Mutating a minibinder against a restriction endonuclease S subunit

The surface covered by the binder was largely helical, mixing nonpolar and charged side chains, with loops and a strand at one end. It belonged to the target, restriction endonuclease subunit S from Clostridiaceae, whose sequence here may represent a single domain. The binder was a helical miniprotein of 69 residues.

Target sequence: MFGNIITNSYKWDTVKLKDICMLKSGGTPSRSKPEYFKGVIPWITTVALGKNLIDGNDAVEYITQDAVDNSATKLIPEGSLLFGMRVGVGKISVNSVPMCTNQDIMAITEIDTSKYNLIFLKKIIESYSEYFNNQKRGATIQGIKSETLKEIKIPIIETQLQTQFVEVVEQVDKLKFEMENSLE

Starting binder: MREFEKRIVEVKANELQKMKKSINEKVLELFMFLLKRDLKEWFKENGYDDVTDEDVDEIMEEVRKRFNE

Every structure and binding effect described here was computed, not measured. Each round mutated the template, meaning the best binder so far, and was compared with it.

Round 1. According to the prediction, Glu25Pro made the binder far better at holding the target. Glu25, at the start of the binder's second helix, had rested against target Tyr10, which proline only grazed. The contacts did not explain the gain, though proline often suits a helix's first turn, and shedding the charge may have helped. Glu25Pro entered the template.

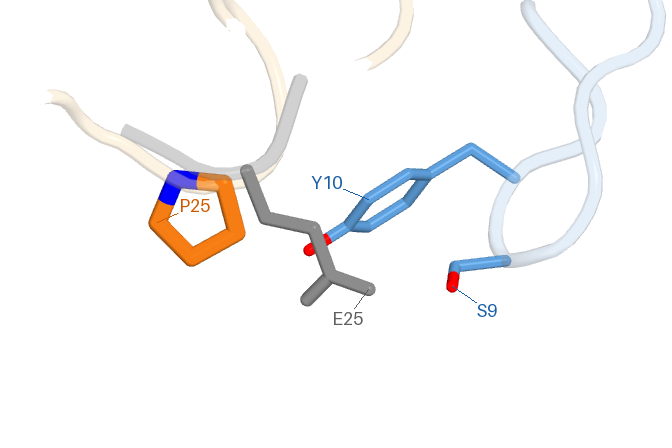
Glu25Pro near target Ser9 and Tyr10, with the old side chain gray, the new one orange and target residues blue. These views use one predicted model apiece and draw its polar contacts as dashes; the discussion ignores those that don't recur across predictions.

Round 2. Following Leu30Ile, the modelled complex was less stable. Leu30, in the second helix, had filled a pocket lined by target Trp12, Phe120, Ile124, Pro155 and Phe165. Isoleucine kept Trp12 and Phe165 and reached Ile6, but lost the rest. Branching closer to the backbone probably fitted this pocket poorly, and leucine stayed.

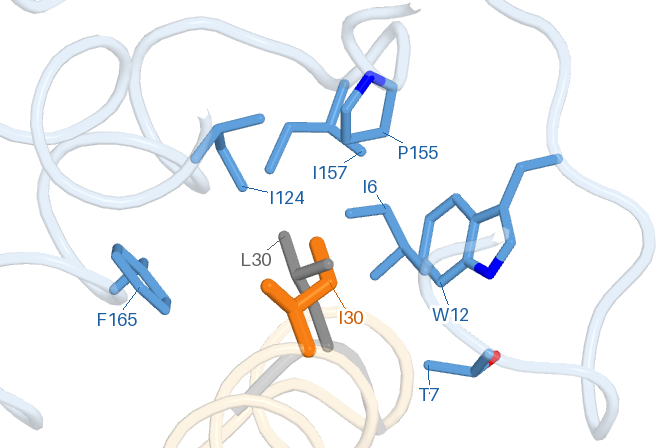
Leu30Ile among target Trp12, Ile124, Pro155 and Phe165.

Round 3. The computed verdict on Pro25Leu + Arg37Thr was weakened binding. Leu25 gave up proline's faint contact with target Tyr10. Further along the second helix, Arg37 had brushed target Ser127 and Glu130, whereas the short, neutral threonine brushed only Ser127. Either mutation could have been responsible, and neither was kept.

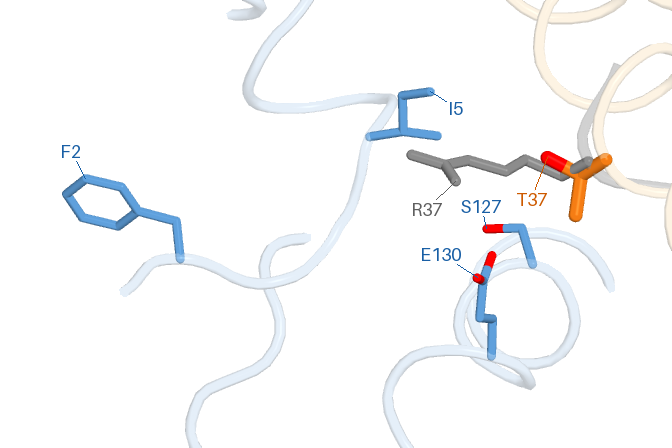
Arg37Thr with target Phe2, Ile5, Ser127 and Glu130.

Round 4. Following Pro25Leu + Trp42Tyr, the binder was expected to bind about as tightly as the template. Leu25 again had no lasting contact. Trp42, late in the second helix, had hydrogen-bonded to target Glu180 and packed against it and Leu183; the smaller tyrosine kept only the Glu180 packing. Both positions seemed tolerant, unless their effects cancelled. The template stood.

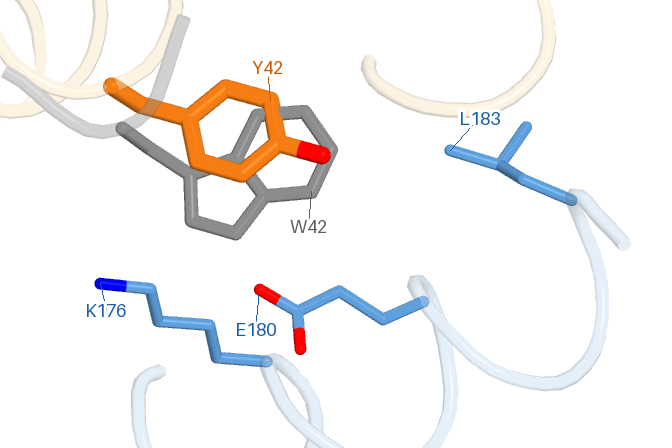
Trp42Tyr beside target Lys176, Glu180 and Leu183.

Round 5. With Arg64Met in place, predicted binding was about the same as for the template. Arg64, in the third helix, had only skimmed target Asn8, and methionine made no persistent contact. This peripheral charge apparently contributed little, and the mutation was not adopted.

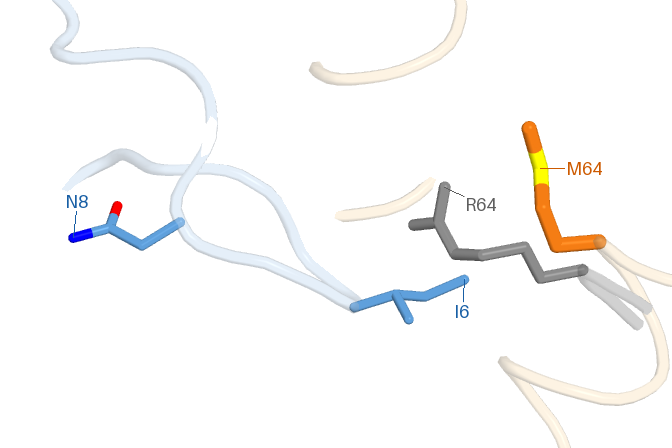
Arg64Met near target Ile6 and Asn8.

Round 6. Leu16Phe was predicted to make the binder far worse at holding the target. Leu16, in the first helix, had lightly touched target Val168 and Val172, while phenylalanine settled on neither. Binder Glu15 also lost its hydrogen bond to target Gln171 and its packing on Val172. The bulky ring may have disturbed how this helix lay, so leucine remained.

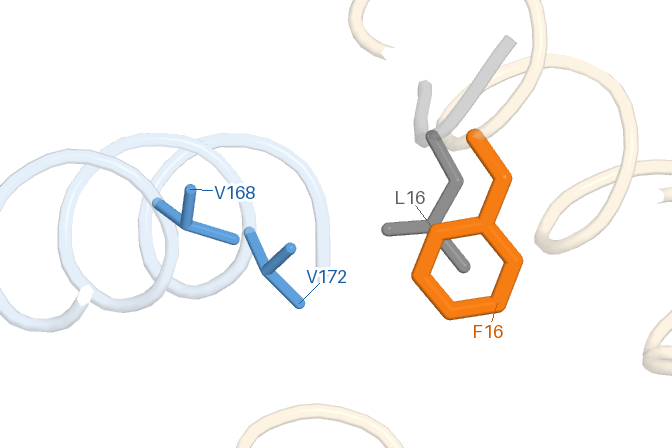
Leu16Phe opposite target Val168 and Val172.

Round 7. Following Arg7Tyr + Leu34Phe, the computed complex was less stable. In the first helix, Arg7 had grazed target Ser182; tyrosine hydrogen-bonded to it and also packed against Met179 and Leu183. In the second, Phe34 added target Lys123 to leucine's contacts with Ser127 and Phe165. Binder Glu15 and Glu29, however, lost packing. The larger rings may have pushed other residues off the target, and both were discarded.

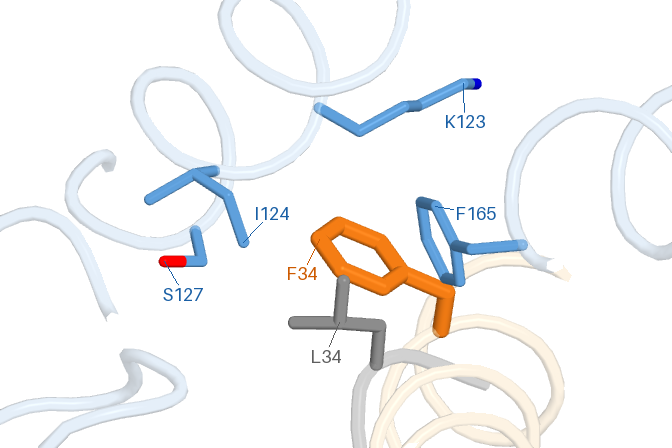
Leu34Phe with target Lys123, Ile124, Ser127 and Phe165.

Round 8. For Ser22Lys + Leu30Phe, the prediction was greatly weakened binding. Ser22, ending the first helix, had made a backbone hydrogen bond with target Gln164, and Leu30 had occupied the nonpolar pocket. The variant could not be placed reliably on the target, so its contacts were unknown. Crowding of the pocket was plausible but could not be separated from the lysine's effect. Neither was retained.

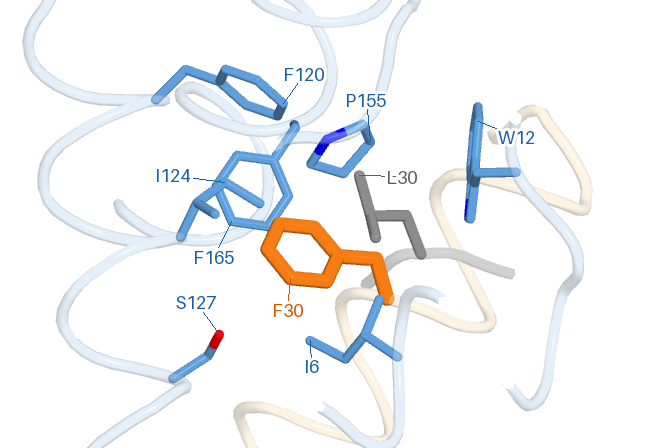
Leu30Phe with target Trp12, Phe120, Ile124, Pro155 and Phe165.

Round 9. Following Glu29Arg, the binder was expected to bind less tightly. Glu29, in the second helix, had packed against target Tyr10, and arginine reached Trp12 as well, while binder Lys26 slipped off Tyr10. A second positive side chain a turn away from Lys26 may have been unwelcome despite the extra packing. Glutamate stayed.

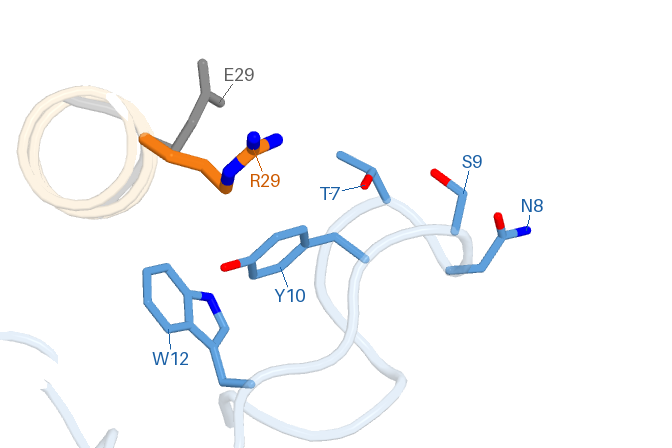
Glu29Arg beside target Tyr10 and Trp12.

Round 10. With Leu34Val in place, modelled binding was stronger than for the template. Valine touched the same target residues as leucine, Ser127 and Phe165, and binder Glu41 lost a hydrogen bond to target Ser129, so the contacts offered no clear explanation. A smaller nonpolar group might have let the second helix seat more comfortably, consistent with the setback in the pair containing Phe34. Leu34Val joined the template.

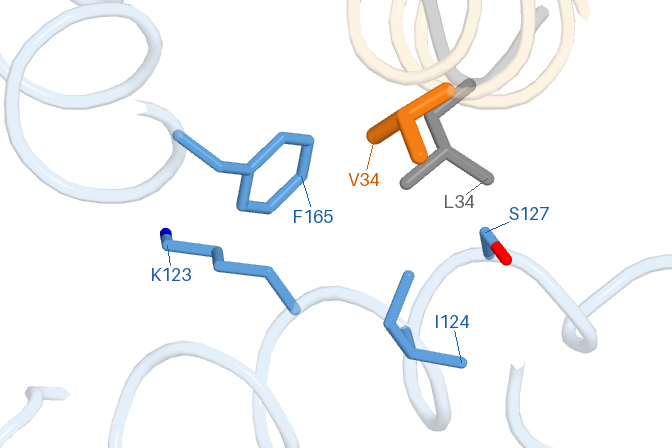
Leu34Val with target Lys123, Ile124, Ser127 and Phe165.

Round 11. According to the prediction, Leu30Lys left the binder far worse at holding the target. Leucine had been surrounded by nonpolar target side chains, and with lysine no dependable binding arrangement emerged. Burying a charge there, stripped of water and without a partner, would probably be costly. Leu30 was preserved.

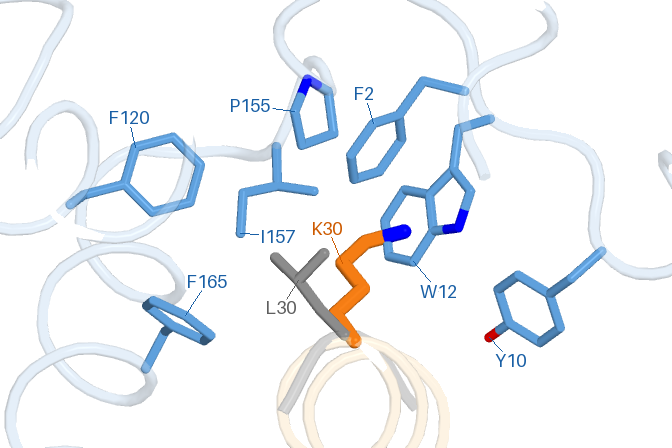
Leu30Lys laid onto the earlier design's pose, with target Trp12, Phe120, Pro155 and Phe165.

Round 12. Following Phe33Met + Phe43Leu, the modelled complex was much less stable. Both lay in the second helix. Met33 packed against target Ile5 and Ser127, where phenylalanine had just brushed Ser127, and position 43 had no regular target contact before or after. Binder Leu30 lost target Phe120, and the first helix lost packing too. The rings may have supported the binder's own fold, and both were left in place.

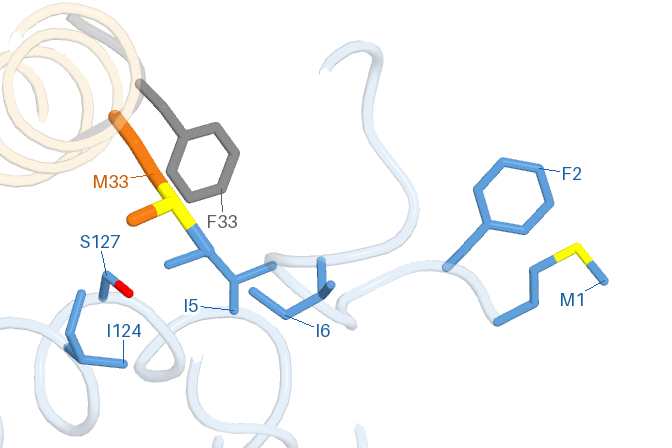
Phe33Met with target Phe2, Ile5, Ile6 and Ser127.

Round 13. The computed verdict on Ile8Leu + Tyr48Thr was sharply weakened binding. Leu8, in the first helix, packed against target Met179 as isoleucine had. Threonine lost the light touch of loop residue Tyr48 on target Leu183, and binder Trp42 lost Met179. These small changes did not account for so large a drop. The pair was set aside.

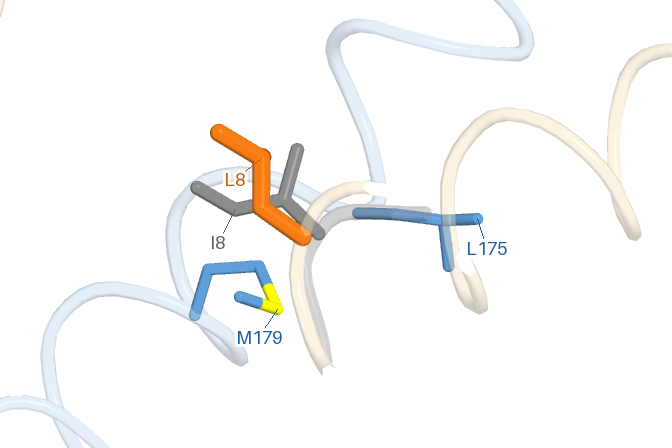
Ile8Leu against target Leu175 and Met179.

Round 14. Following Ile8Val + Glu15His, the binder was expected to bind far less tightly. Val8 still reached target Met179. Midway along the first helix, Glu15 had hydrogen-bonded to target Gln171 and packed against Val172; histidine did neither, lying on Leu175 instead. That lost bond was a plausible cause, although the smaller Val8 could have contributed. The template was unchanged.

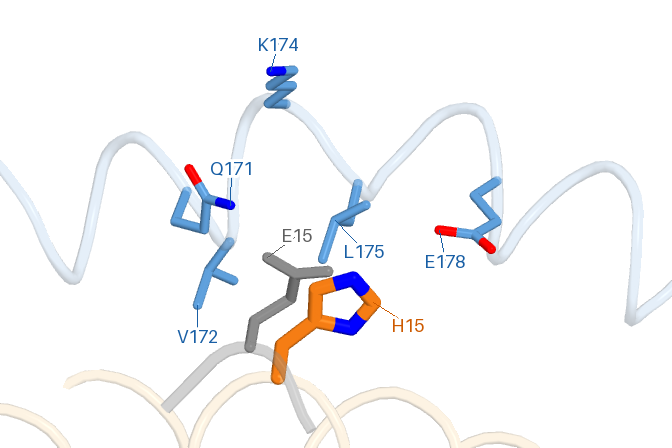
Glu15His with target Gln171, Val172 and Leu175.

Round 15. With Lys26Glu + Glu41Ala in place, predicted binding was stronger than for the template. Lys26, early in the second helix, had packed against target Trp12; glutamate also hydrogen-bonded to it and packed against Tyr10. Ala41 only skimmed target Ser129, where Glu41 had packed, and Glu130. Binder Arg37 gained hydrogen bonds to target Ser127. A new acceptor for the tryptophan NH, or less negative charge near Glu130, may have helped. Both mutations were carried forward.

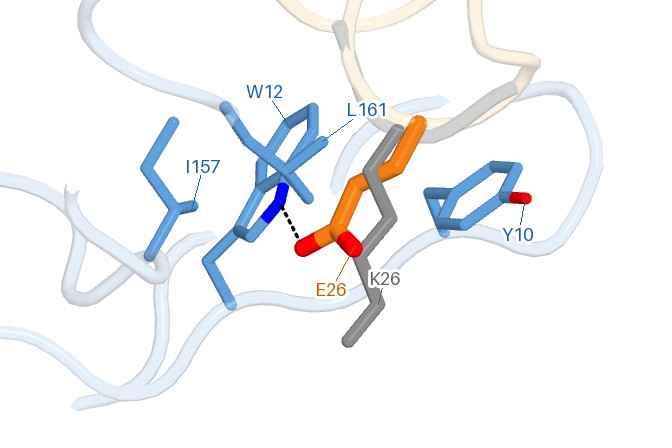
Lys26Glu beside target Tyr10, Trp12, Ile157 and Leu161.

Round 16. Glu15Asp + Val27Leu was predicted to make the binder far worse at holding the target, and the binder adopted a different pose. The shorter Asp15 lost the hydrogen bond to target Gln171, instead touching Val168 and forming a salt bridge with Lys174. Val27, in the second helix, had nestled against target Leu161, Gln164 and Phe165, whereas leucine met only Ile157. Either change in length could have upset the fit, and neither was kept.

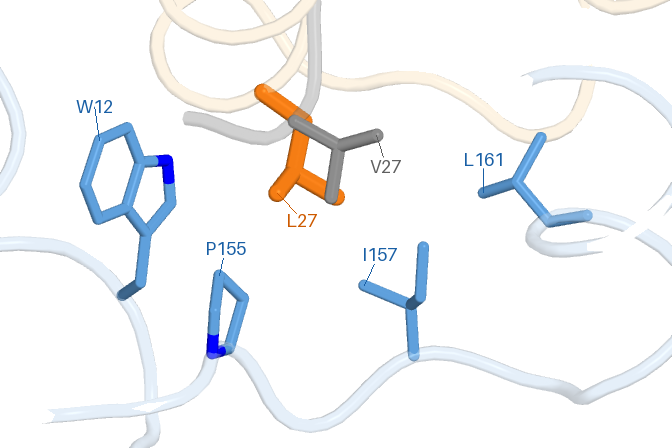
Val27Leu with the old binder laid onto the new pose, near target Trp12, Pro155, Ile157 and Leu161.

Round 17. Following Lys18Gln + Lys40Arg, the computed complex was much less stable. Gln18, in the first helix, lost lysine's slight contact with target Gln171, while Arg40, in the second, grazed target Glu130 as before. Binder Glu15 lost its Gln171 bond, and Ile8 and Val11 lost packing. Lys18 might have been steadying Glu15 from a turn away, though neither mutation was tested alone. Both lysines stayed.

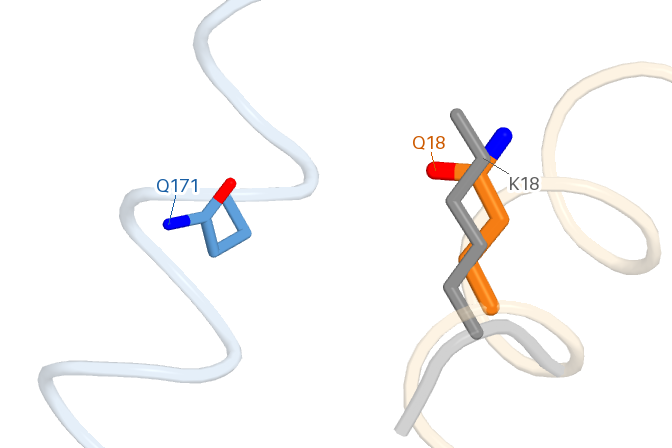
Lys18Gln near target Gln171.

Round 18. For Leu30Phe alone, the prediction was greatly weakened binding. Phenylalanine touched target Ile6 and Phe165 but lost the rest of leucine's pocket. The pose shifted, and binder Val11, Glu15 and Leu16 lost packing. The ring was probably too large, levering the binder out of position, and it was rejected.

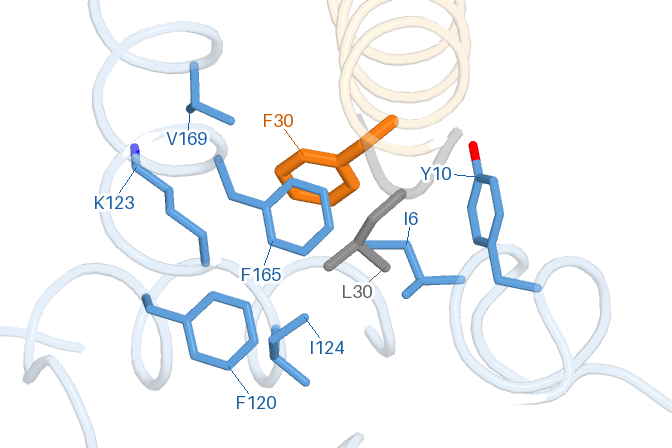
Leu30Phe with target Ile6, Phe120, Ile124 and Phe165.

The best design overall came from round 15 and carried Glu25Pro + Lys26Glu + Leu34Val + Glu41Ala. It was predicted to bind far better than the starting binder, with a confidently modelled interface.

Final binder: MREFEKRIVEVKANELQKMKKSINPEVLELFMFVLKRDLKAWFKENGYDDVTDEDVDEIMEEVRKRFNE

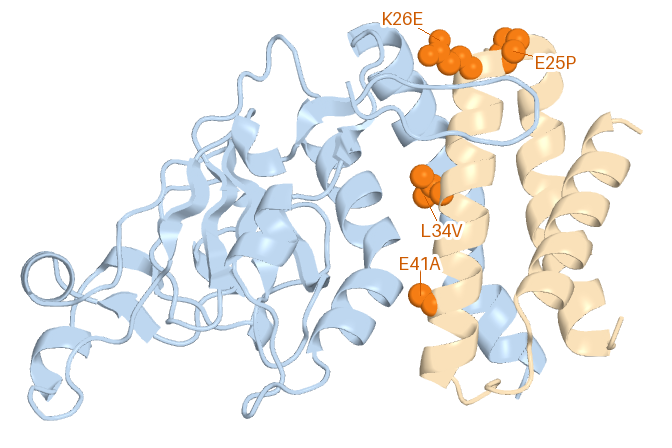
The whole final complex, with the target pale blue, the binder pale orange and side chains differing from the start as orange spheres.

The predictions favored, above all, leucine at binder position 30, in the pocket formed by target Trp12, Phe120, Ile124, Pro155 and Phe165. Isoleucine fitted less well, and phenylalanine or lysine was much worse. Around it they favored compact nonpolar residues: valine at 34 and, on evidence from a paired mutation, at 27. Binder Phe31, never varied, covered target Phe165, Val168, Val169 and Val172.

Along the first helix, the favored arrangement kept binder Leu16 against target Val172 and Ile8 against Met179, with Glu15 long enough to hydrogen-bond to Gln171. At the start of the second helix, it had proline at 25 and glutamates at 26 and 29 beside target Tyr10 and Trp12. Further along, Arg37 bonded to target Ser127, and Ala41 had arrived together with Glu26. The changes to avoid, by these predictions, were extra bulk at 16 or 30, a buried charge at 30, arginine at 29, and anything that pulled the first helix off the target.